# Side-chain edits in a minibinder against a bacterial four-helix bundle protein

The target is a bacterial four-helix bundle protein, and the sequence used here may represent one domain of it. Its binding site is mostly helical and combines exposed leucines with charged side chains, many of them arginines.

Target sequence: MIAPTTHRDLLAWAEAMTLVEVVYRDTAGFPKEETYGLVSQIRRAAVSVPSNIAEGAARNSSREWVQFLGITCGSLAELDTQLELAIRLGFLKADAPAVNQMHRVGRLVRLLRKSLKIRSDEKK

Starting minibinder, 91 residues: METLAQFKSRLISLVAEYFKQGISQSEIVDKLVAELKEFLKAHGMPNALSESEIKAKTKELKDFLESPDYNTENVDAEEFANMFLTVFLQV

In silico complex, binder last:
């Protein structure tokens, strides 16, 4: 098997890093009064996505990795909620690049988590 | 010898062509499995994935693609290749 040696070998991590870049870009034009409000919250949630992927990949077991991918899903749900708020408030368009990239990352994270759970079950 | 990055690029090109031909995503999975087997064989790793593992991973990906929660709209060739590689090679 071609096994990743670090989180940098993961497609989900690479796509999550892109998500952060896109989120920073898409929130740059938000109202100035949101700098320490919704912008700060959105950017924090976005940054936690690749951070949790990386932390999971650094663990020694598939079970721990699955746990951190679960935390990653939580961060994506938080980000999804916050981007939806931004859309409803008129700060962000529904088809913004950050929204699309978030969905791409979410699909990879769910697939990676499911794939690791199957491998963990086989070892039992 | 083809690197993993070159293989990924080749898969993206194949998926883009299959999308143009209107080949279903489910059938595309089967075509990419054939390409993966050849890639592994060329690298001296024909047994890196057993047939039962290939069957399980194929079912996993196809079930995900058919899931009511999966939105197939706007999935491009790169994303499809990434999903395939994530499931089969966990890269």
């Amino acid at each position: 098997m071609i096994a990743p040696t670090t989180h940098r070998d993961l497609l989900a991590w690479a796509e999550a890093m892109t998500l952060v870049e896109v989120v920073y870009r898409d929130t740059a034009g938000f109202p100035k009064e949101e700098t320490y409000g919704l912008v700060s919250q959105i950017r924090r949630a976005a940054v936690s996505v690749p951070s949790n992927i990386a932390e999971g990949a650094a663990r020694n077991s598939s079970r721990e990795w699955v746990q951190f991918l679960g935390i990653t899903c939580g961060s994506l749900a938080e980000l999804d909620t916050q981007l939806e708020l931004a859309i409803r408030l008129g700060f962000l368009k529904a088809d913004a690049p950050a929204v699309n990239q978030m969905h791409r990352v979410g699909r990879l994270v769910r697939l990676l988590r499911k794939s690791l759970k199957i491998r963990s079950d086989e070892k039992k | 010898m083809e690197t993993l990055a070159q293989f990924k690029s080749r898969l993206i090109s194949l998926v883009a062509e299959y999308f143009k031909q209107g080949i279903s995503q489910s059938e595309i999975v089967d075509k990419l499995v054939a390409e993966l087997k050849e890639f592994l064989k060329a690298h001296g790793m024909p047994n890196a994935l057993s047939e039962s593992e290939i069957k399980a991973k194929t079912k996993e990906l196809k079930d995900f693609l058919e899931s009511p929660d999966y939105n197939t709209e706007n999935v491009d060739a790169e994303e499809f290749a990434n999903m395939f590689l994530t499931v089969f090679l966990q890269v």

All structures described here, and all gains, losses and ties in binding, are computed rather than measured. In the starting model, binder helices 3 and 4 lie against the target helix that runs through R104, L111 and R119, while helices 1, 2 and 4 reach target I2 or L11 near the N-terminus. Each trial makes one edit to the parent, the best design so far, and is compared with it.

## Trial 1: L4F

L4F in the binder leaves predicted binding essentially as it is, and the starting design remains the parent. Neither leucine nor phenylalanine makes lasting contact with the target from this helix 1 position, so the larger ring apparently adds nothing to the interface.

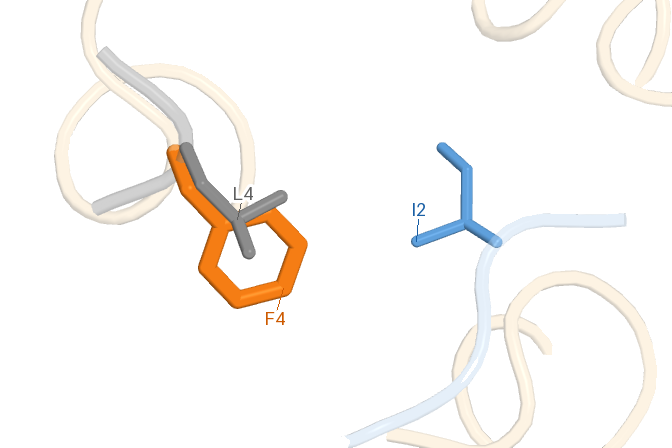
Close-up of L4F with target I2, showing the old side chain in gray, the new one in orange and the target in blue. Dashes in these pictures mark polar contacts in a single prediction; the text follows the consensus of the predictions, so the two can differ.

## Trial 2: E79K

The computed effect of E79K on binding is strongly unfavorable, and the edit is dropped. In the parent, E79 on helix 4 rests against target R104 and forms salt bridges with R104 and R107. The lysine variant cannot be placed reliably on the target. A likely reason is that the charge reversal turns attraction into repulsion, destabilizing the original arrangement.

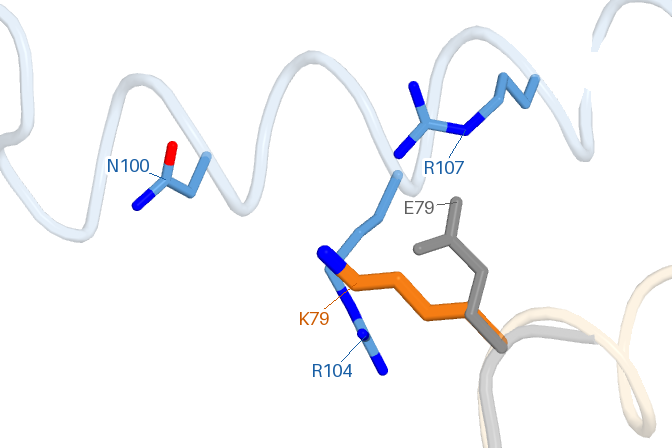
The E79K variant laid onto the parent's pose, with target N100, R104 and R107.

## Trial 3: T86M

The T86M variant is roughly at parity with the parent in predicted affinity and is not kept. Threonine on helix 4 contacts target L111 and L112, and methionine also reaches L108. However, binder N82 loses its contact with that leucine and other contacts shift, which suggests a redistribution of packing with little net benefit.

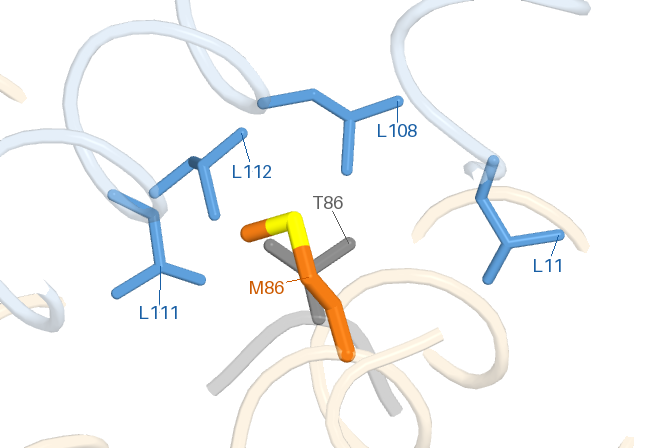
T86M with target L11, L108, L111 and L112.

## Trial 4: N71D

Introducing N71D yields no real shift in modelled binding, so the parent stands. This loop asparagine only grazes target R107. Aspartate could in principle pair with an arginine, but here it forms no persistent contact with the target.

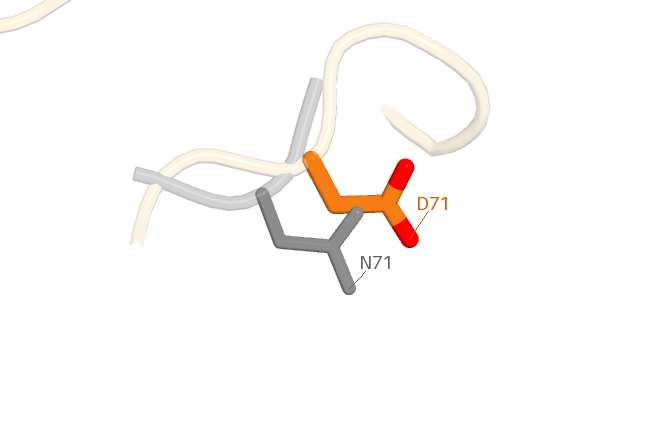
N71D, with no target residue near enough to be drawn.

## Trial 5: E78Q

In this binder, E78Q is a neutral change for predicted binding and is set aside. E78 on helix 4 forms a salt bridge with target R104 but also sits near the negative charge of target E15. Glutamine only brushes these residues. Removing an attraction and a repulsion together may leave the balance unchanged.

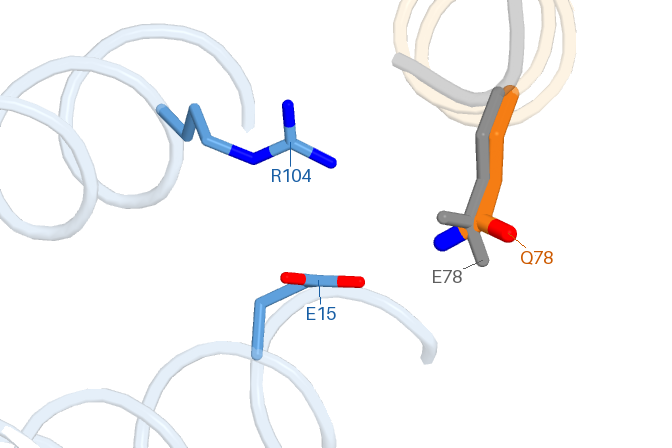
E78Q with target E15 and R104.

## Trial 6: L61V

With L61V, predicted binding gets worse, and leucine is retained. L61 on helix 3 lies against target L111, whereas the shorter valine makes no stable target contact. Binder E60, Y70 and M83 also lose packing. A new salt bridge from binder D69 to target R110 and a hydrogen bond from binder N82 to target E15 apparently fail to compensate.

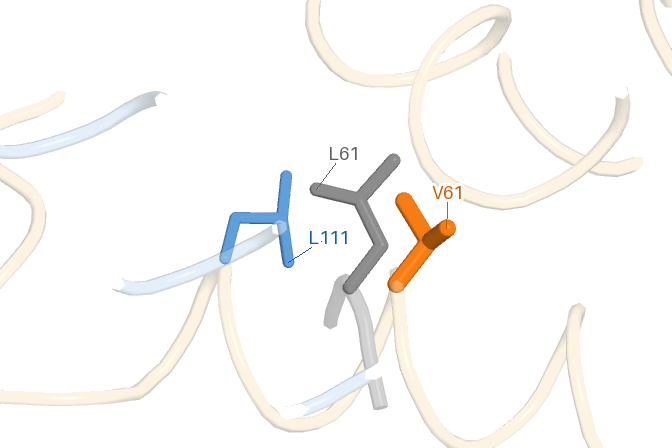
L61V with target L111.

## Trial 7: Q90S

Q90S leaves computed binding about where it is and is not carried forward. Q90, in the binder's C-terminal loop, hydrogen bonds to target S115 and R119, while serine keeps only the bond to R119. The bond to S115 therefore seems dispensable in this parent.

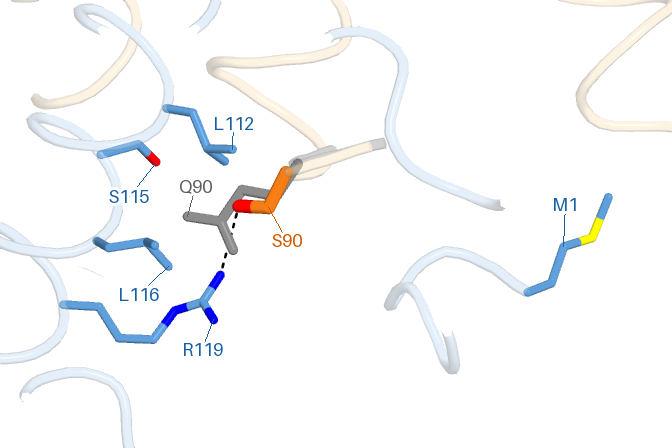
Q90S with target M1, L112, S115, L116 and R119.

## Trial 8: K8W

The predicted effect of K8W on binding is unfavorable, so lysine stays. K8 on helix 1 nestles against target L11, as the long aliphatic stem of lysine allows. Tryptophan makes only marginal contact there, and binder E60 and Q90 change their contacts around target K114 and S115. The rigid ring may fit less well than a flexible chain, despite being more hydrophobic.

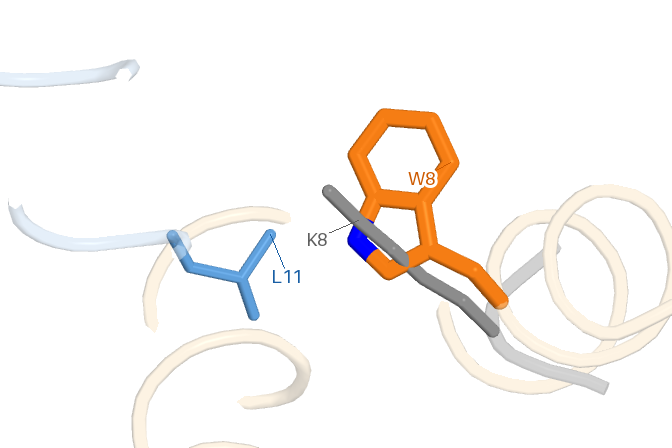
K8W with target L11.

## Trial 9: M83I

The M83I variant shows a loss of predicted affinity and is discarded. Methionine on helix 4 spans target L108 and L111, but isoleucine reaches only L111. Binder L61 also loses contact with target L111, and binder Y70 with target R107. The shorter, β-branched side chain probably unsettles packing beyond its own position.

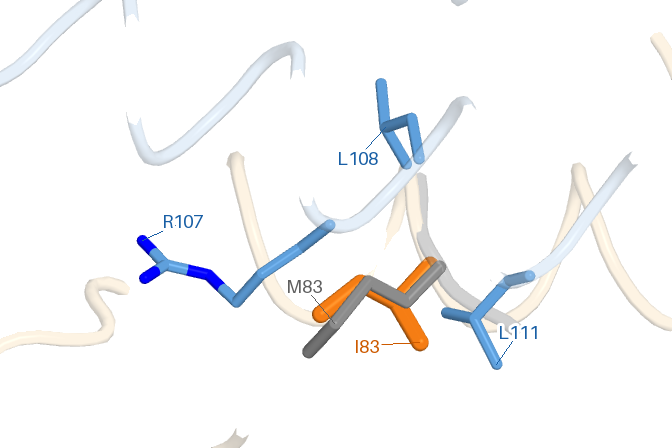
M83I with target R107, L108 and L111.

## Trial 10: E79R

Introducing E79R produces little shift in predicted binding, and the parent is kept. The binder, however, adopts a different pose. Whereas glutamate pairs with target R104 and R107, arginine hydrogen bonds to the backbone of target R8 and lies against D9, L10, L11 and A14. The tie thus compares different interfaces and does not show that the original site tolerates a positive charge.

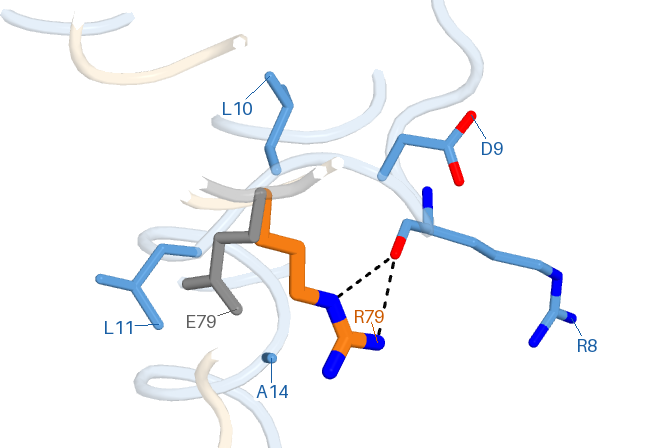
E79R with the parent laid onto the new pose, showing target R8, D9, L10, L11 and A14.

## Trial 11: N71G

Introduced into this binder, N71G is an improvement for predicted binding, and the variant becomes the parent. Asparagine only skims target R107, and glycine has no persistent target contact. Elsewhere, binder F64 gains contact with target R110, amid mixed changes around target K114, S115 and R119. These contacts do not clearly explain the gain. Glycine may allow a loop conformation less accessible to asparagine or aspartate.

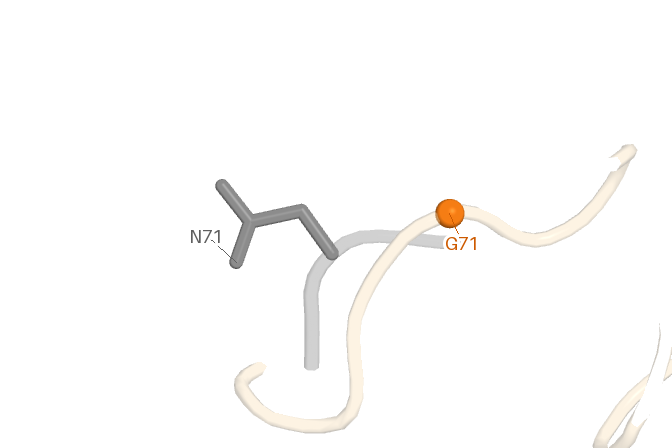
N71G, with no target residue close enough to appear.

## Trial 12: S67D

With S67D, modelled binding gets better, and the edit joins N71G in the parent. Neither serine nor aspartate steadily touches the target from this loop. Among other shifts, binder Y70 settles against target R110, and binder K57 no longer sits near the like charge of target R119. The cause is uncertain, but could be a change in loop shape or longer-range attraction to the basic site.

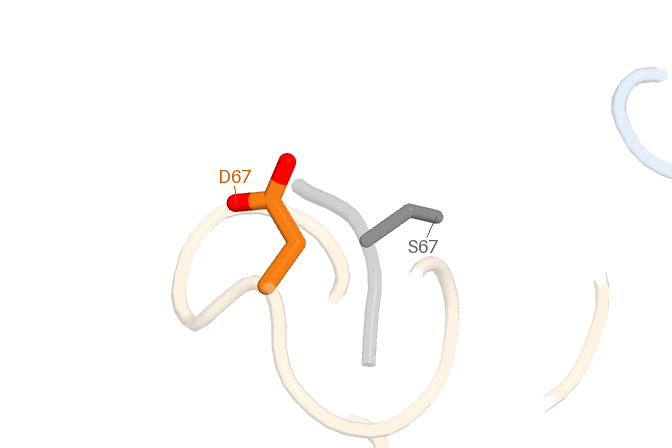
S67D, with no target residue within drawing range.

## Trial 13: E78D

E78D leaves predicted binding much as it is and is not adopted. Like glutamate, aspartate on helix 4 forms a salt bridge with target R104 while remaining near target E15. Shortening the side chain appears to preserve the same electrostatic compromise.

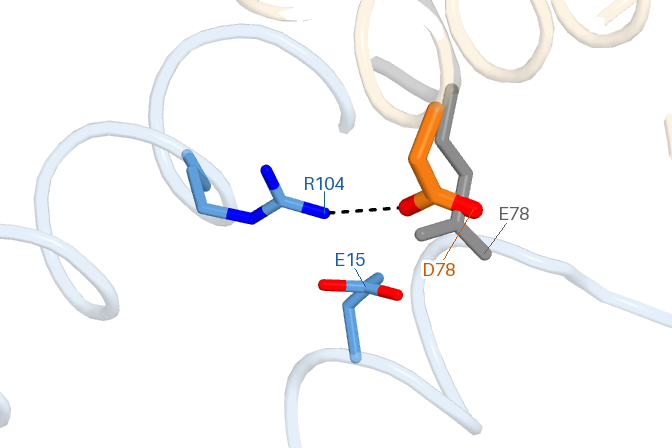
E78D with target E15 and R104.

## Trial 14: E60N

The computed effect of E60N on binding is essentially null, so the parent is unchanged. E60 on helix 3 lies against target K114 and I118 and hydrogen bonds to the backbone of S115. Asparagine keeps the packing but gives up the charge and the hydrogen bond, suggesting that these bring little net benefit.

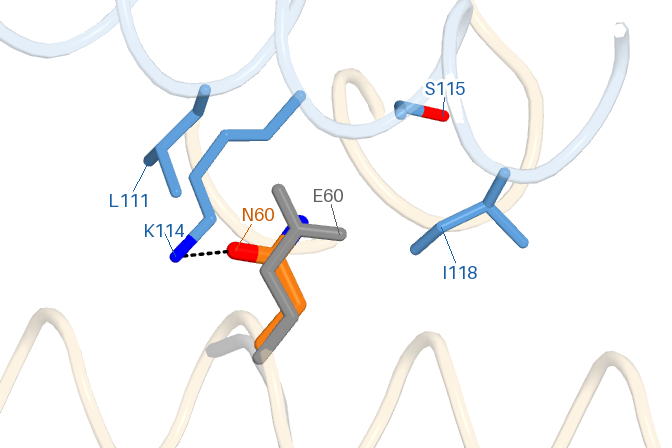
E60N with target L111, K114, S115 and I118.

## Trial 15: E53Y

The E53Y variant roughly matches the parent in predicted affinity and is not retained. Glutamate on helix 3 sits near the like charge of target E122, whereas tyrosine rests against that residue. Relieving the apparent repulsion achieves little, perhaps because water already screens charges at this edge of the site.

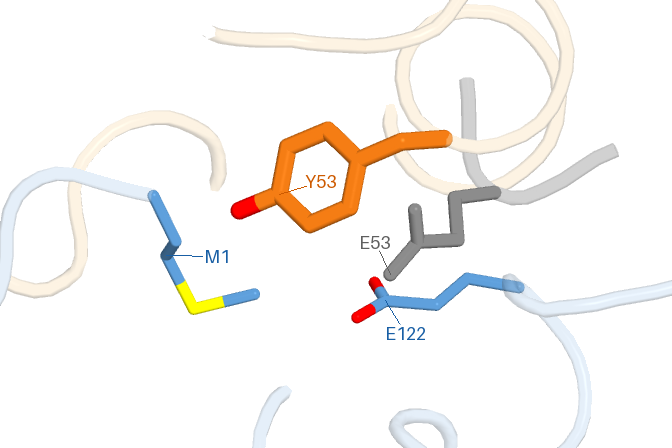
E53Y with target M1 and E122.

## Trial 16: E60L

Introducing E60L brings a large improvement in predicted binding, and the variant becomes the parent. Leucine gives up glutamate's hydrogen bond to the backbone of target S115 and fits against K114, S115 and I118. Binder A56, F64 and Q90 also gain packing with target I118, K114 and L112, respectively. Since asparagine removes the charge without benefit, the gain probably comes from leucine's nonpolar surface, which suits I118 and the aliphatic stem of K114.

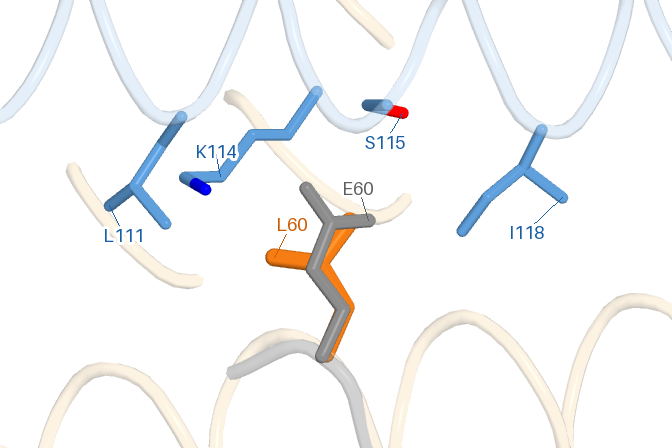
E60L with target L111, K114, S115 and I118.

## Trial 17: M45Y

In this binder, M45Y is a neutral change for modelled binding, and methionine stays. Both side chains contact target I2 from a binder loop, so the ring finds no new partner. Binder V91 loses its packing against target L11 without evident cost.

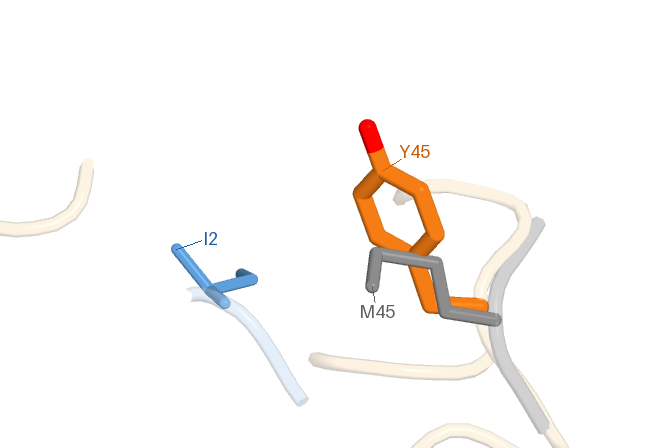
M45Y with target I2.

## Trial 18: D76N

With D76N, predicted binding stays about where it was, and the edit is not kept. The loop aspartate forms a salt bridge with target R104, while asparagine makes no lasting target contact. The bridge may be redundant because binder E79 engages the same arginine.

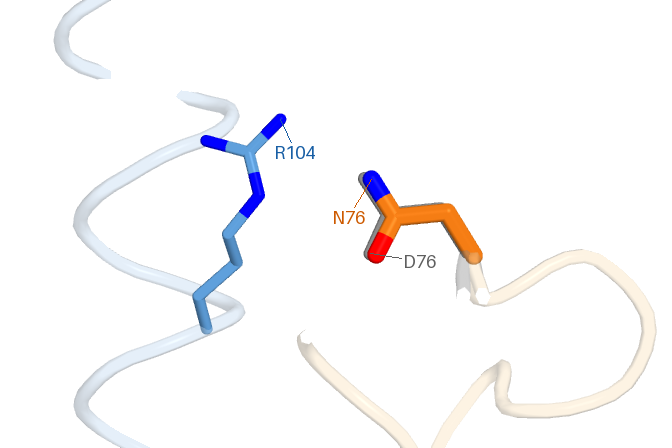
D76N with target R104.

## The resulting design

The best design of the series carries S67D, N71G and E60L. It ranks far above the start in predicted binding, and its interface is modelled with confidence.

Final sequence: METLAQFKSRLISLVAEYFKQGISQSEIVDKLVAELKEFLKAHGMPNALSESEIKAKTKLLKDFLEDPDYGTENVDAEEFANMFLTVFLQV

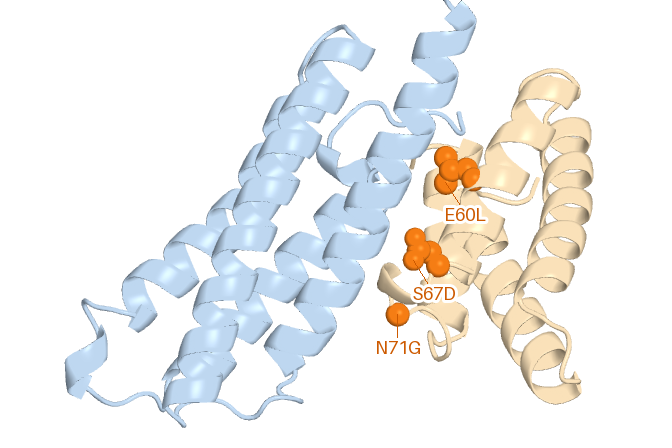
The whole final complex, with the target in pale blue, the binder in pale orange and the side chains changed by E60L, S67D and N71G as orange spheres.

## What the predictions favor

The predictions favor a nonpolar binder face over target L108, L111 and L112, supplied by L61, F64, M83, T86 and V87. Reach appears to matter at binder positions 61 and 83, where leucine and methionine outperform shorter, β-branched replacements. Leucine at position 60 extends this face toward target K114 and I118 and gives the largest predicted gain. Beside target L11, binder position 8 does better with lysine than with bulky tryptophan.

Among the charged positions, the models favor keeping binder E79 opposite target R104 and R107, since lysine is strongly detrimental and arginine gives a different pose. The polar contacts of binder D76, E78 and Q90 tolerate the edits tried. In the loop after helix 3, aspartate at 67 and glycine at 71 are preferred, probably for indirect reasons. The changes to avoid, by these predictions, are shortening the side chains at 61 and 83, placing tryptophan at 8 and reversing the charge at 79.